The binder, an 81-residue helical minibinder, covered a patch of two loops and their adjoining helices on a Streptomyces protein containing a resolvase/invertase-type recombinase catalytic domain. Small and hydrophobic residues made up much of this surface, with several charged side chains among them.

Target sequence: MNSRTEAPHIAYGYLRVLSEAAERAAYAQERDMKCFAEGHGLQLVAVYHEFVCGALDAFDELIESLRYTGARQVLVPSLRHFGESGPLRHALLDRLEFGVEARVHALDELVVGRDAATPLVIGA

Starting binder: SREEREVRERLREVKRILEELERHNRENPDEEIEEFIREVKAFIQYSEQALEDYKRTGILPAKPIISYYDVVIELYNELLG

Predicted complex (target, then binder):
């Protein structure tokens, strides 16, 4: 009868790093994720990096981490890190929402509490 | 190898899916579907290069390629309803 373990204060990050310029940008993006997490009472445990155009190696690891830990918070710089097209972004967001019940926060769209996360303050 | 075979099978199916989507899109244009087709085509170029490199290196990142194509196939099946 046991439900999945929940760890609502644990967060993971996800980045697509497809070029040298994207690699340099990733440093600042991770810092922004850490600042967001600290400001909202979240523990950012790891940031997964996808190095291959569109491949889902790191994304699948993210899913496994969320499932194992019960974490429910995912941080990205923008939703385009899940795909350039709307259908692919939607498909991956659905895997996160319905597959592991995770909420996604896109830092470029914050205002904290967008539709992917309710407008309430995230954290304790 | 079994992984190479699975990648090639997925590649063939996704190419068929794109042909179907392109035909439908000519009759009922949709900008999001056009973007989707372009993005998947770019990934096909990547995966075809990976298969070519596999001939020389013996290394094929099959799992992440299969995962991507399975997402595409699942999405197409949902679009068909």
């Amino acid at each position: 009868m046991n439900s999945r373990t929940e760890a609502p204060h644990i967060a993971y990050g996800y980045l697509r790093v497809l070029s040298e310029a994207a690699e340099r940008a990733a440093y600042a993006q991770e810092r922004d994720m850490k600042c967001f997490a600290e400001g909202h009472g979240l523990q950012l445990v790891a940031v997964y990096h996808e190095f291959v155009c569109g491949a889902l190696d790191a994304f699948d690891e993210l899913i496994e981490s969320l499932r194992y830990t019960g974490a429910r918070q995912v941080l990205v710089p923008s939703l385009r890190h899940f795909g350039e097209s709307g259908p692919l972004r939607h498909a991956l967001l659905d895997r996160l929402e319905f597959g592991v019940e995770a909420r996604v926060h896109a830092l470029d769209e914050l205002v904290v509490g967008r539709d992917a996360a309710t407008p309430l303050v995230i954290g304790a | 190898s079994r992984e190479e075979r699975e990648v090639r099978e997925r590649l063939r199916e996704v190419k068929r899916i794109l042909e179907e989507l392109e035909r439908h899109n000519r009759e009922n244009p949709d900008e999001e579907i056009e973007e989707f087709i372009r993005e998947v085509k770019a990934f096909i170029q990547y995966s075809e290069q990976a298969l070519e490199d596999y001939k020389r290196t013996g290394i094929l990142p099959a799992k992440p390629i299969i995962s991507y194509y399975d997402v595409v196939i699942e999405l197409y099946n949902e679009l068909l309803g």

All structures and binding changes described here came from computational modelling rather than measurement.

## Glu32 to Asp

The first replacement shortened Glu32, in the binder's second helix, which lay against target Pro87. With Asp introduced, predicted affinity held steady, and the starting design was retained. Asp32 only grazed target Ser85 and Pro87, suggesting that the original packing contributed little.

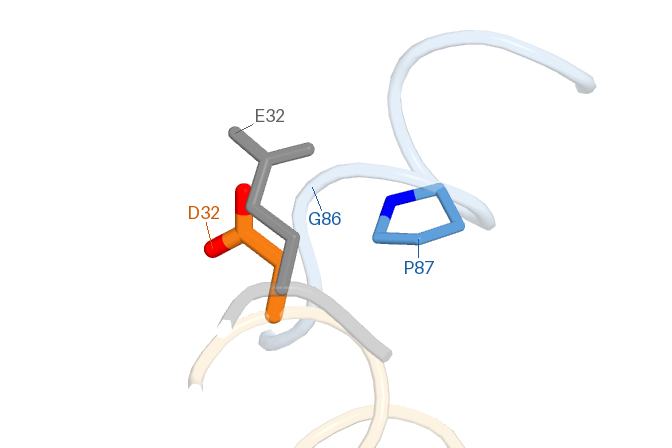
Glu32 to Asp beside target Gly86 and Pro87, with the old side chain gray, the new one orange and target residues blue. Dashes in these pictures mark polar contacts in a single prediction; the text follows the consensus of the predictions, so the two can differ.

## Glu39 to Val

Binder Glu39 touched target Gly83, Glu84 and Leu88, and hydrogen-bonded to Ser85 and the backbone of Glu84 and Ser85. Val here was expected to lower affinity sharply. No reliable pose emerged, but valine's side chain cannot form those hydrogen bonds, a likely cause.

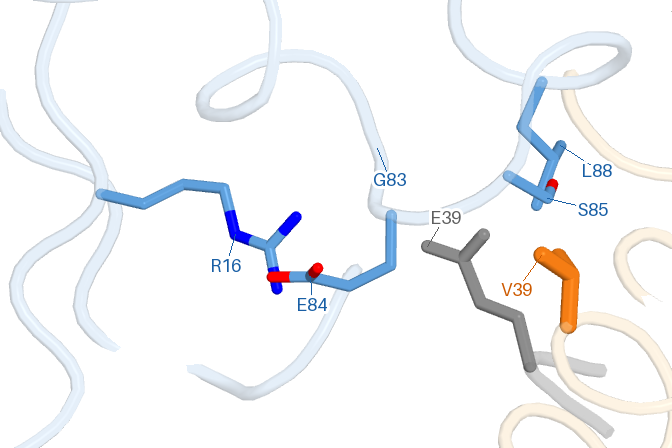
Glu39 to Val, laid onto the earlier pose, with target Arg16, Gly83, Glu84, Ser85 and Leu88.

## Glu39 to Tyr

Tyr next replaced the same loop-binding glutamate. In this variant, predicted recognition of the target was far poorer, again without a trustworthy pose. Tyrosine's hydroxyl, carried on a bulky ring, probably could not stand in for a carboxylate accepting several hydrogen bonds.

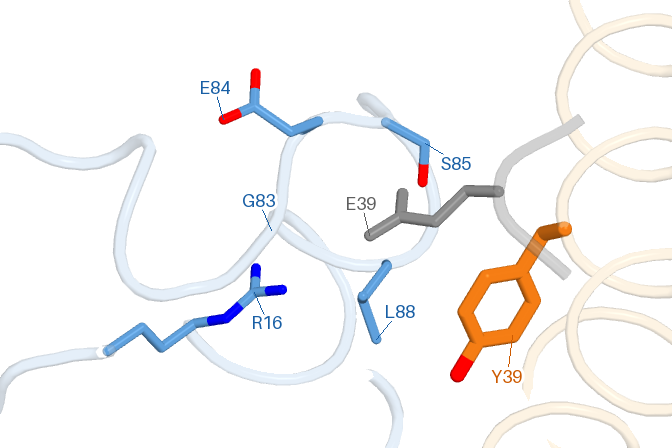
Glu39 to Tyr, with target Arg16, Gly83, Glu84, Ser85 and Leu88.

## Leu75 to Val

Leu75, in the binder's third helix, rested on target Pro87. The Val variant's modelled binding was far stronger, making it the best design so far. Val75 touched the same proline, so the contacts did not explain the gain; a shorter side chain may simply have fitted better.

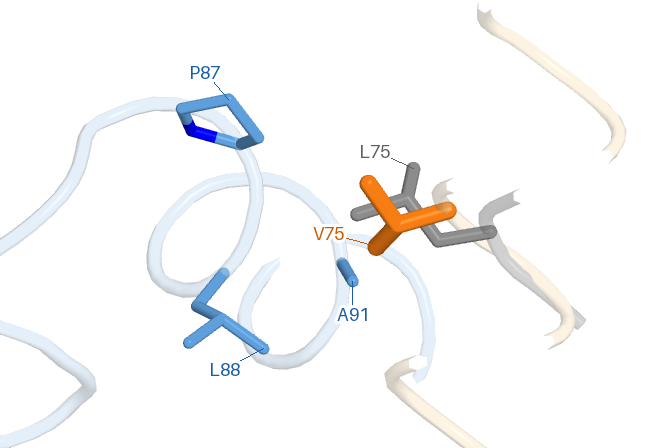
Leu75 to Val near target Pro87, Leu88 and Ala91.

## Val71 to Ala

Binder Val71 now sat against target Leu92 and Arg95. After its replacement by Ala, the binder was predicted to hold on far more loosely than the best design so far. Ala71 scarcely reached target Leu88 and Arg95, probably leaving a gap against the target helix.

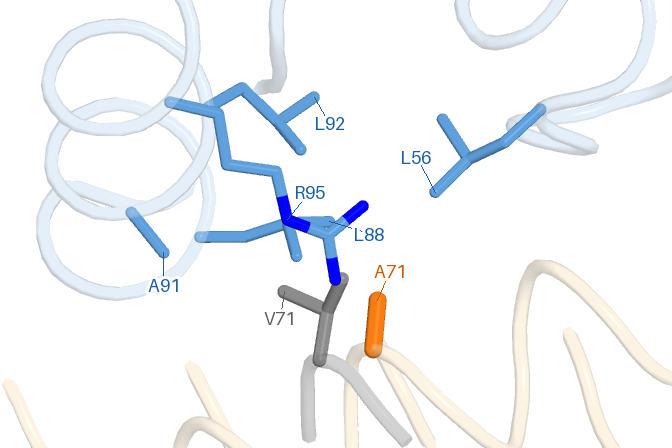
Val71 to Ala, with target Leu56, Leu88, Ala91, Leu92 and Arg95.

## Pro64 to Arg

Arg replaced binder Pro64, which contacted target Asp57. The computed change in binding was a decrease. Arg64 formed a salt bridge with Asp57 and touched target Val52 and Ala55, but binder Glu32 and Phe43 lost contacts. Proline's compact, rigid ring may have helped to seat the binder.

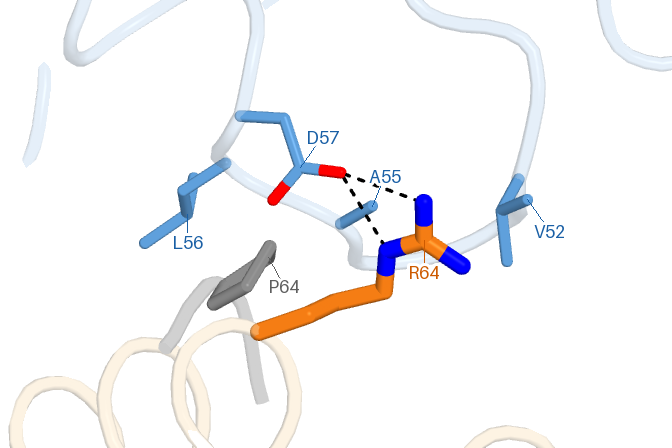
Pro64 to Arg beside target Val52, Ala55, Leu56 and Asp57.

## Phe36 to Ile

Binder Phe36 covered target Pro87 and Leu88. With Ile introduced, predicted affinity fell steeply. Ile36 touched target Ser85 and Pro87 but no longer Leu88, suggesting that a branched side chain filled this space less well than the flat ring.

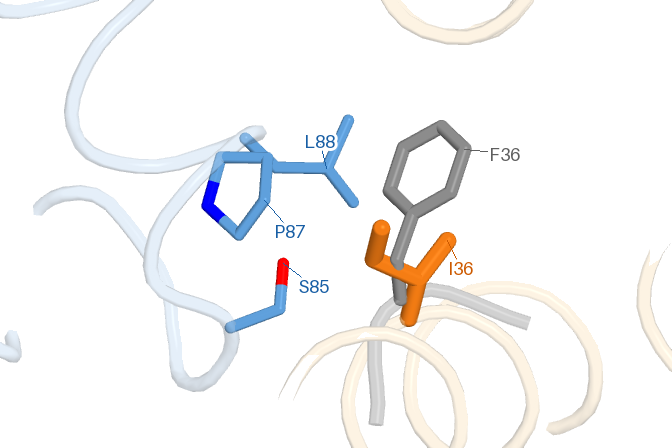
Phe36 to Ile near target Ser85, Pro87 and Leu88.

## Val72 to Trp

Binder Val72 only brushed target Leu88. Trp at this position was expected to lower affinity greatly. It made no more of that contact, while binder Phe36 lost Leu88 and Glu39 lost both target Gly83 and a salt bridge to Arg16. The large ring probably disturbed the neighbouring interface.

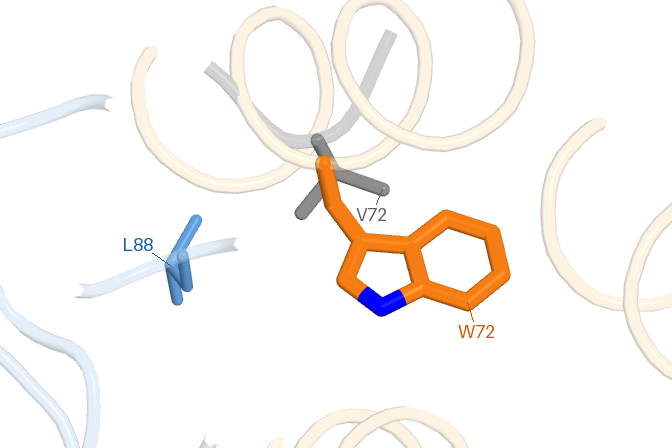
Val72 to Trp beside target Leu88.

## Tyr68 to Phe

Binder Tyr68 lay on target Gly54 and Leu88. In the Phe variant, predicted recognition was intact, and Tyr was kept. Phe68 preserved both contacts and added target Leu56, so the hydroxyl appeared dispensable on this nonpolar patch.

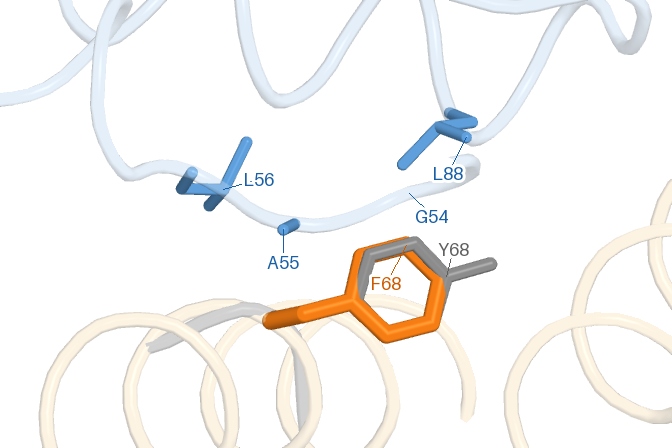
Tyr68 to Phe, with target Gly54, Ala55, Leu56 and Leu88.

## Glu74 to Ser

Binder Glu74 formed a salt bridge with target Arg95. Modelled binding of the Ser variant was stronger than that of the best design so far, and the replacement was carried forward. Ser74 merely skimmed target Ala91 and Arg95. Binder Glu32 gained a hydrogen bond to the backbone of target Gly86, while Phe36 lost its packing. The salt bridge may not have repaid the cost of ordering and desolvating a long, charged side chain.

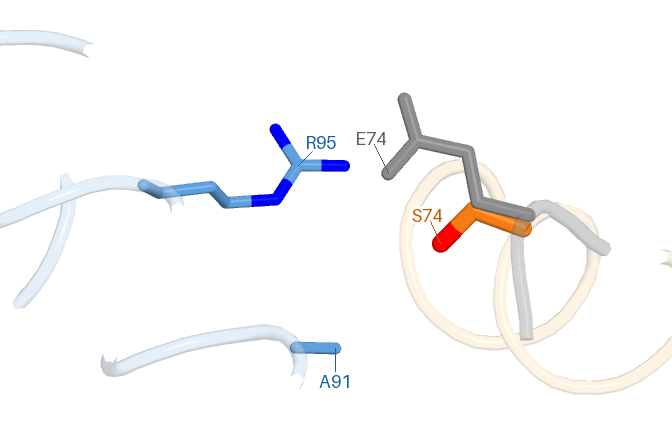
Glu74 to Ser near target Ala91 and Arg95.

## Val75 to Met

Met replaced binder Val75, which rested on target Pro87. Afterwards, the binder was predicted to grip far more loosely than the best design so far. There was no dependable pose to inspect, but the result was consistent with limited room beside the proline.

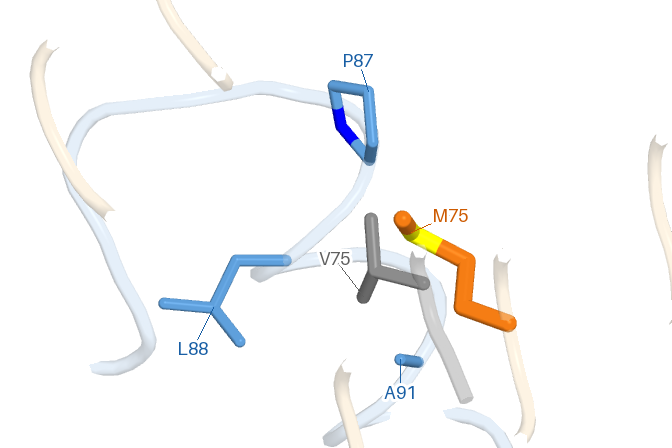
Val75 to Met, with target Pro87, Leu88 and Ala91.

## Glu78 to Arg

Binder Glu78 made only glancing contact with target His90. For Arg, the computed effect was a loss of binding. Arg78 paired with target Asp94, and contacts shifted elsewhere: binder Phe36 regained its packing, but Glu32 lost its hydrogen bond. The new salt bridge apparently did not offset the costs, though no single contact explained the result.

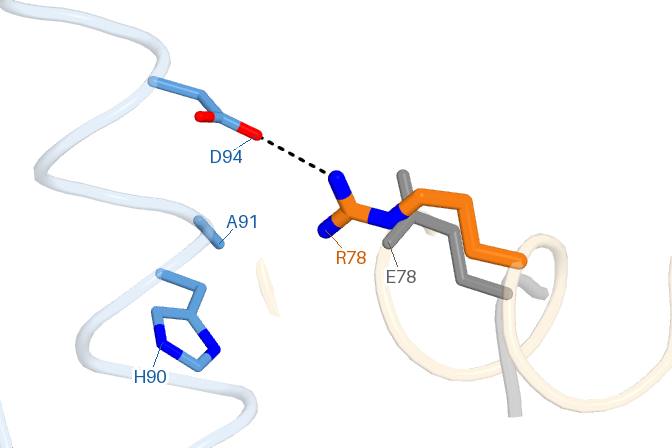
Glu78 to Arg near target His90, Ala91 and Asp94.

## Val75 to Leu

This variant returned binder Val75, against target Pro87, to Leu, now alongside Ser74. With Leu reintroduced, predicted affinity fell a long way. Leu75 still touched Pro87, while binder Glu32 lost its hydrogen bond and Phe36 and Glu39 gained contacts. These mixed changes gave no clear cause, but every comparison at this position pointed to a preference for valine's shorter reach.

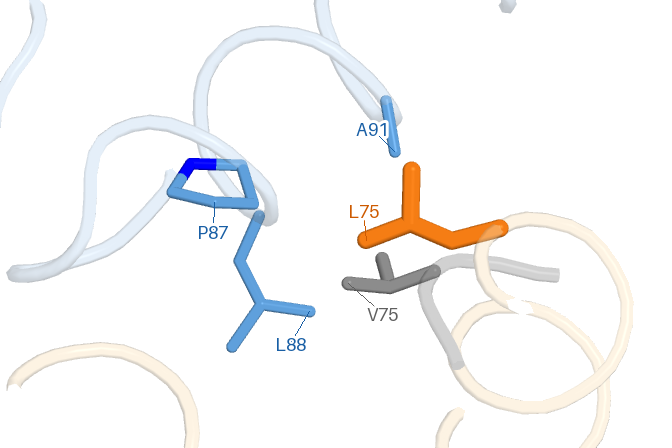
Val75 to Leu beside target Pro87, Leu88 and Ala91.

## Tyr46 to Met

Binder Tyr46 spanned target Val52, Gly54 and Ala55. Met in its place was expected to weaken affinity severely. Met46 reached only Val52, and binder Pro64 lost a backbone hydrogen bond with target Leu56. A broad ring probably suited this loop of small residues better than a narrow, flexible chain.

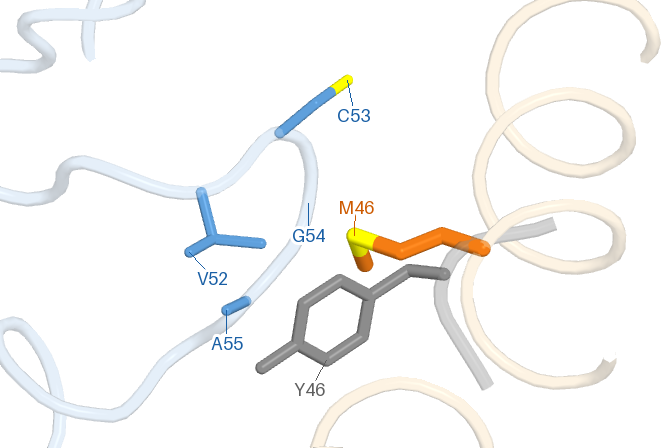
Tyr46 to Met, with target Val52, Cys53, Gly54 and Ala55.

## Glu35 to Gln

Binder Glu35 touched target Glu84 and Ser85, bringing two negative charges close together. In the Gln variant, predicted recognition was about the same, so Glu stayed. Gln35 kept both contacts without the charge, suggesting that any repulsion had cost little.

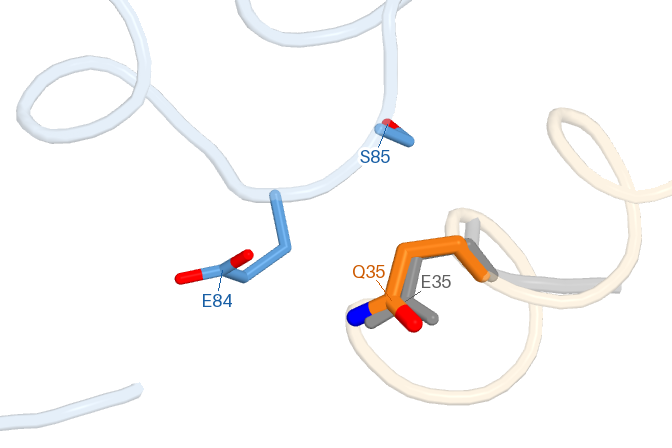
Glu35 to Gln beside target Glu84 and Ser85.

## Phe43 to Ser

Binder Phe43 leaned on target Gly54. The Ser variant bound more strongly in the model and became the best design so far. Ser43 hardly touched target Cys53 and Gly54, but binder Glu39 regained its salt bridge with Arg16 and Tyr68 reached Leu88, although some other packing was lost. Removing the ring may have let its neighbours settle more favorably.

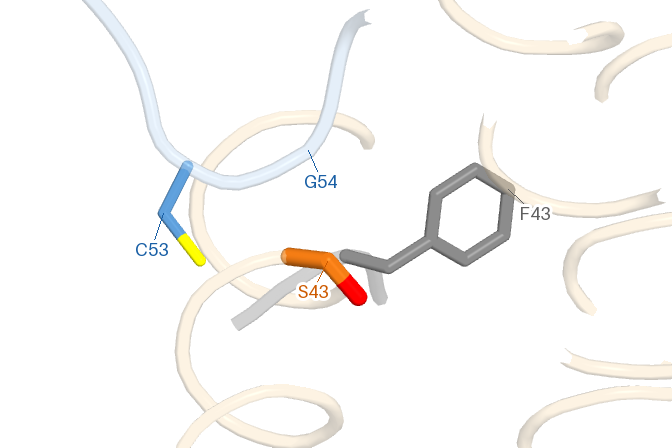
Phe43 to Ser near target Cys53 and Gly54.

## Glu39 to Asn

Asn replaced binder Glu39, which now paired with target Arg16 as well as gripping the loop from Gly83 to Ser85. After this change, the predicted hold was looser than that of the best design so far. Asn39 kept only a hydrogen bond to Ser85; it lacked the charge and probably the reach for the rest.

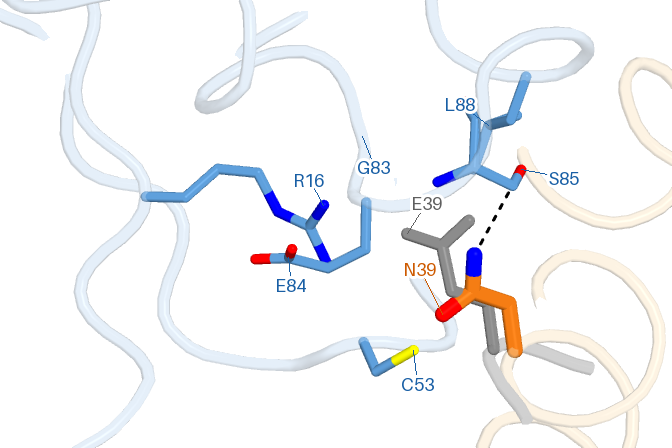
Glu39 to Asn, with target Arg16, Cys53, Gly83, Glu84, Ser85 and Leu88.

## The overall best design

The best design combined Leu75 to Val, Glu74 to Ser and Phe43 to Ser. It was predicted to bind far better than the start, with a confidently modelled interface.

Final binder: SREEREVRERLREVKRILEELERHNRENPDEEIEEFIREVKASIQYSEQALEDYKRTGILPAKPIISYYDVVISVYNELLG

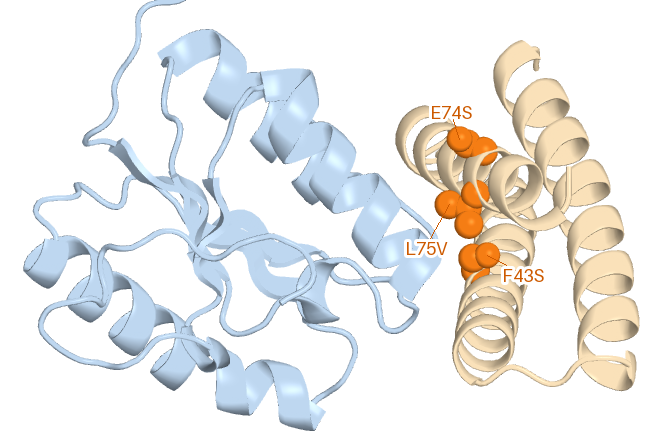
The final complex, with the target pale blue, the binder pale orange and side chains that differ from the start as orange spheres.

## What the target wants

The predictions favored glutamate at binder position 39, where one carboxylate could engage target Arg16, Ser85 and the loop backbone. They also favored the ring of Tyr46 over target Val52 and Gly54, and accepted either Tyr or Phe at 68. Along the target helix, valine suited both 71, against Leu92, and 75, against Pro87; Ala seemed too small for the former, and Leu or Met too long for the latter. Pro64 and Phe36 were worth keeping, although Phe36 was not among the final contacts.

Serine was preferred to the larger originals at binder positions 43 and 74, while 32 and 35 tolerated conservative replacements. The predictions argued against Trp at 72 and against arginine at 64 or 78, despite the salt bridges those arginines made. Overall, they favored preserving the polar anchor and aromatic cover while selectively trimming nearby side chains.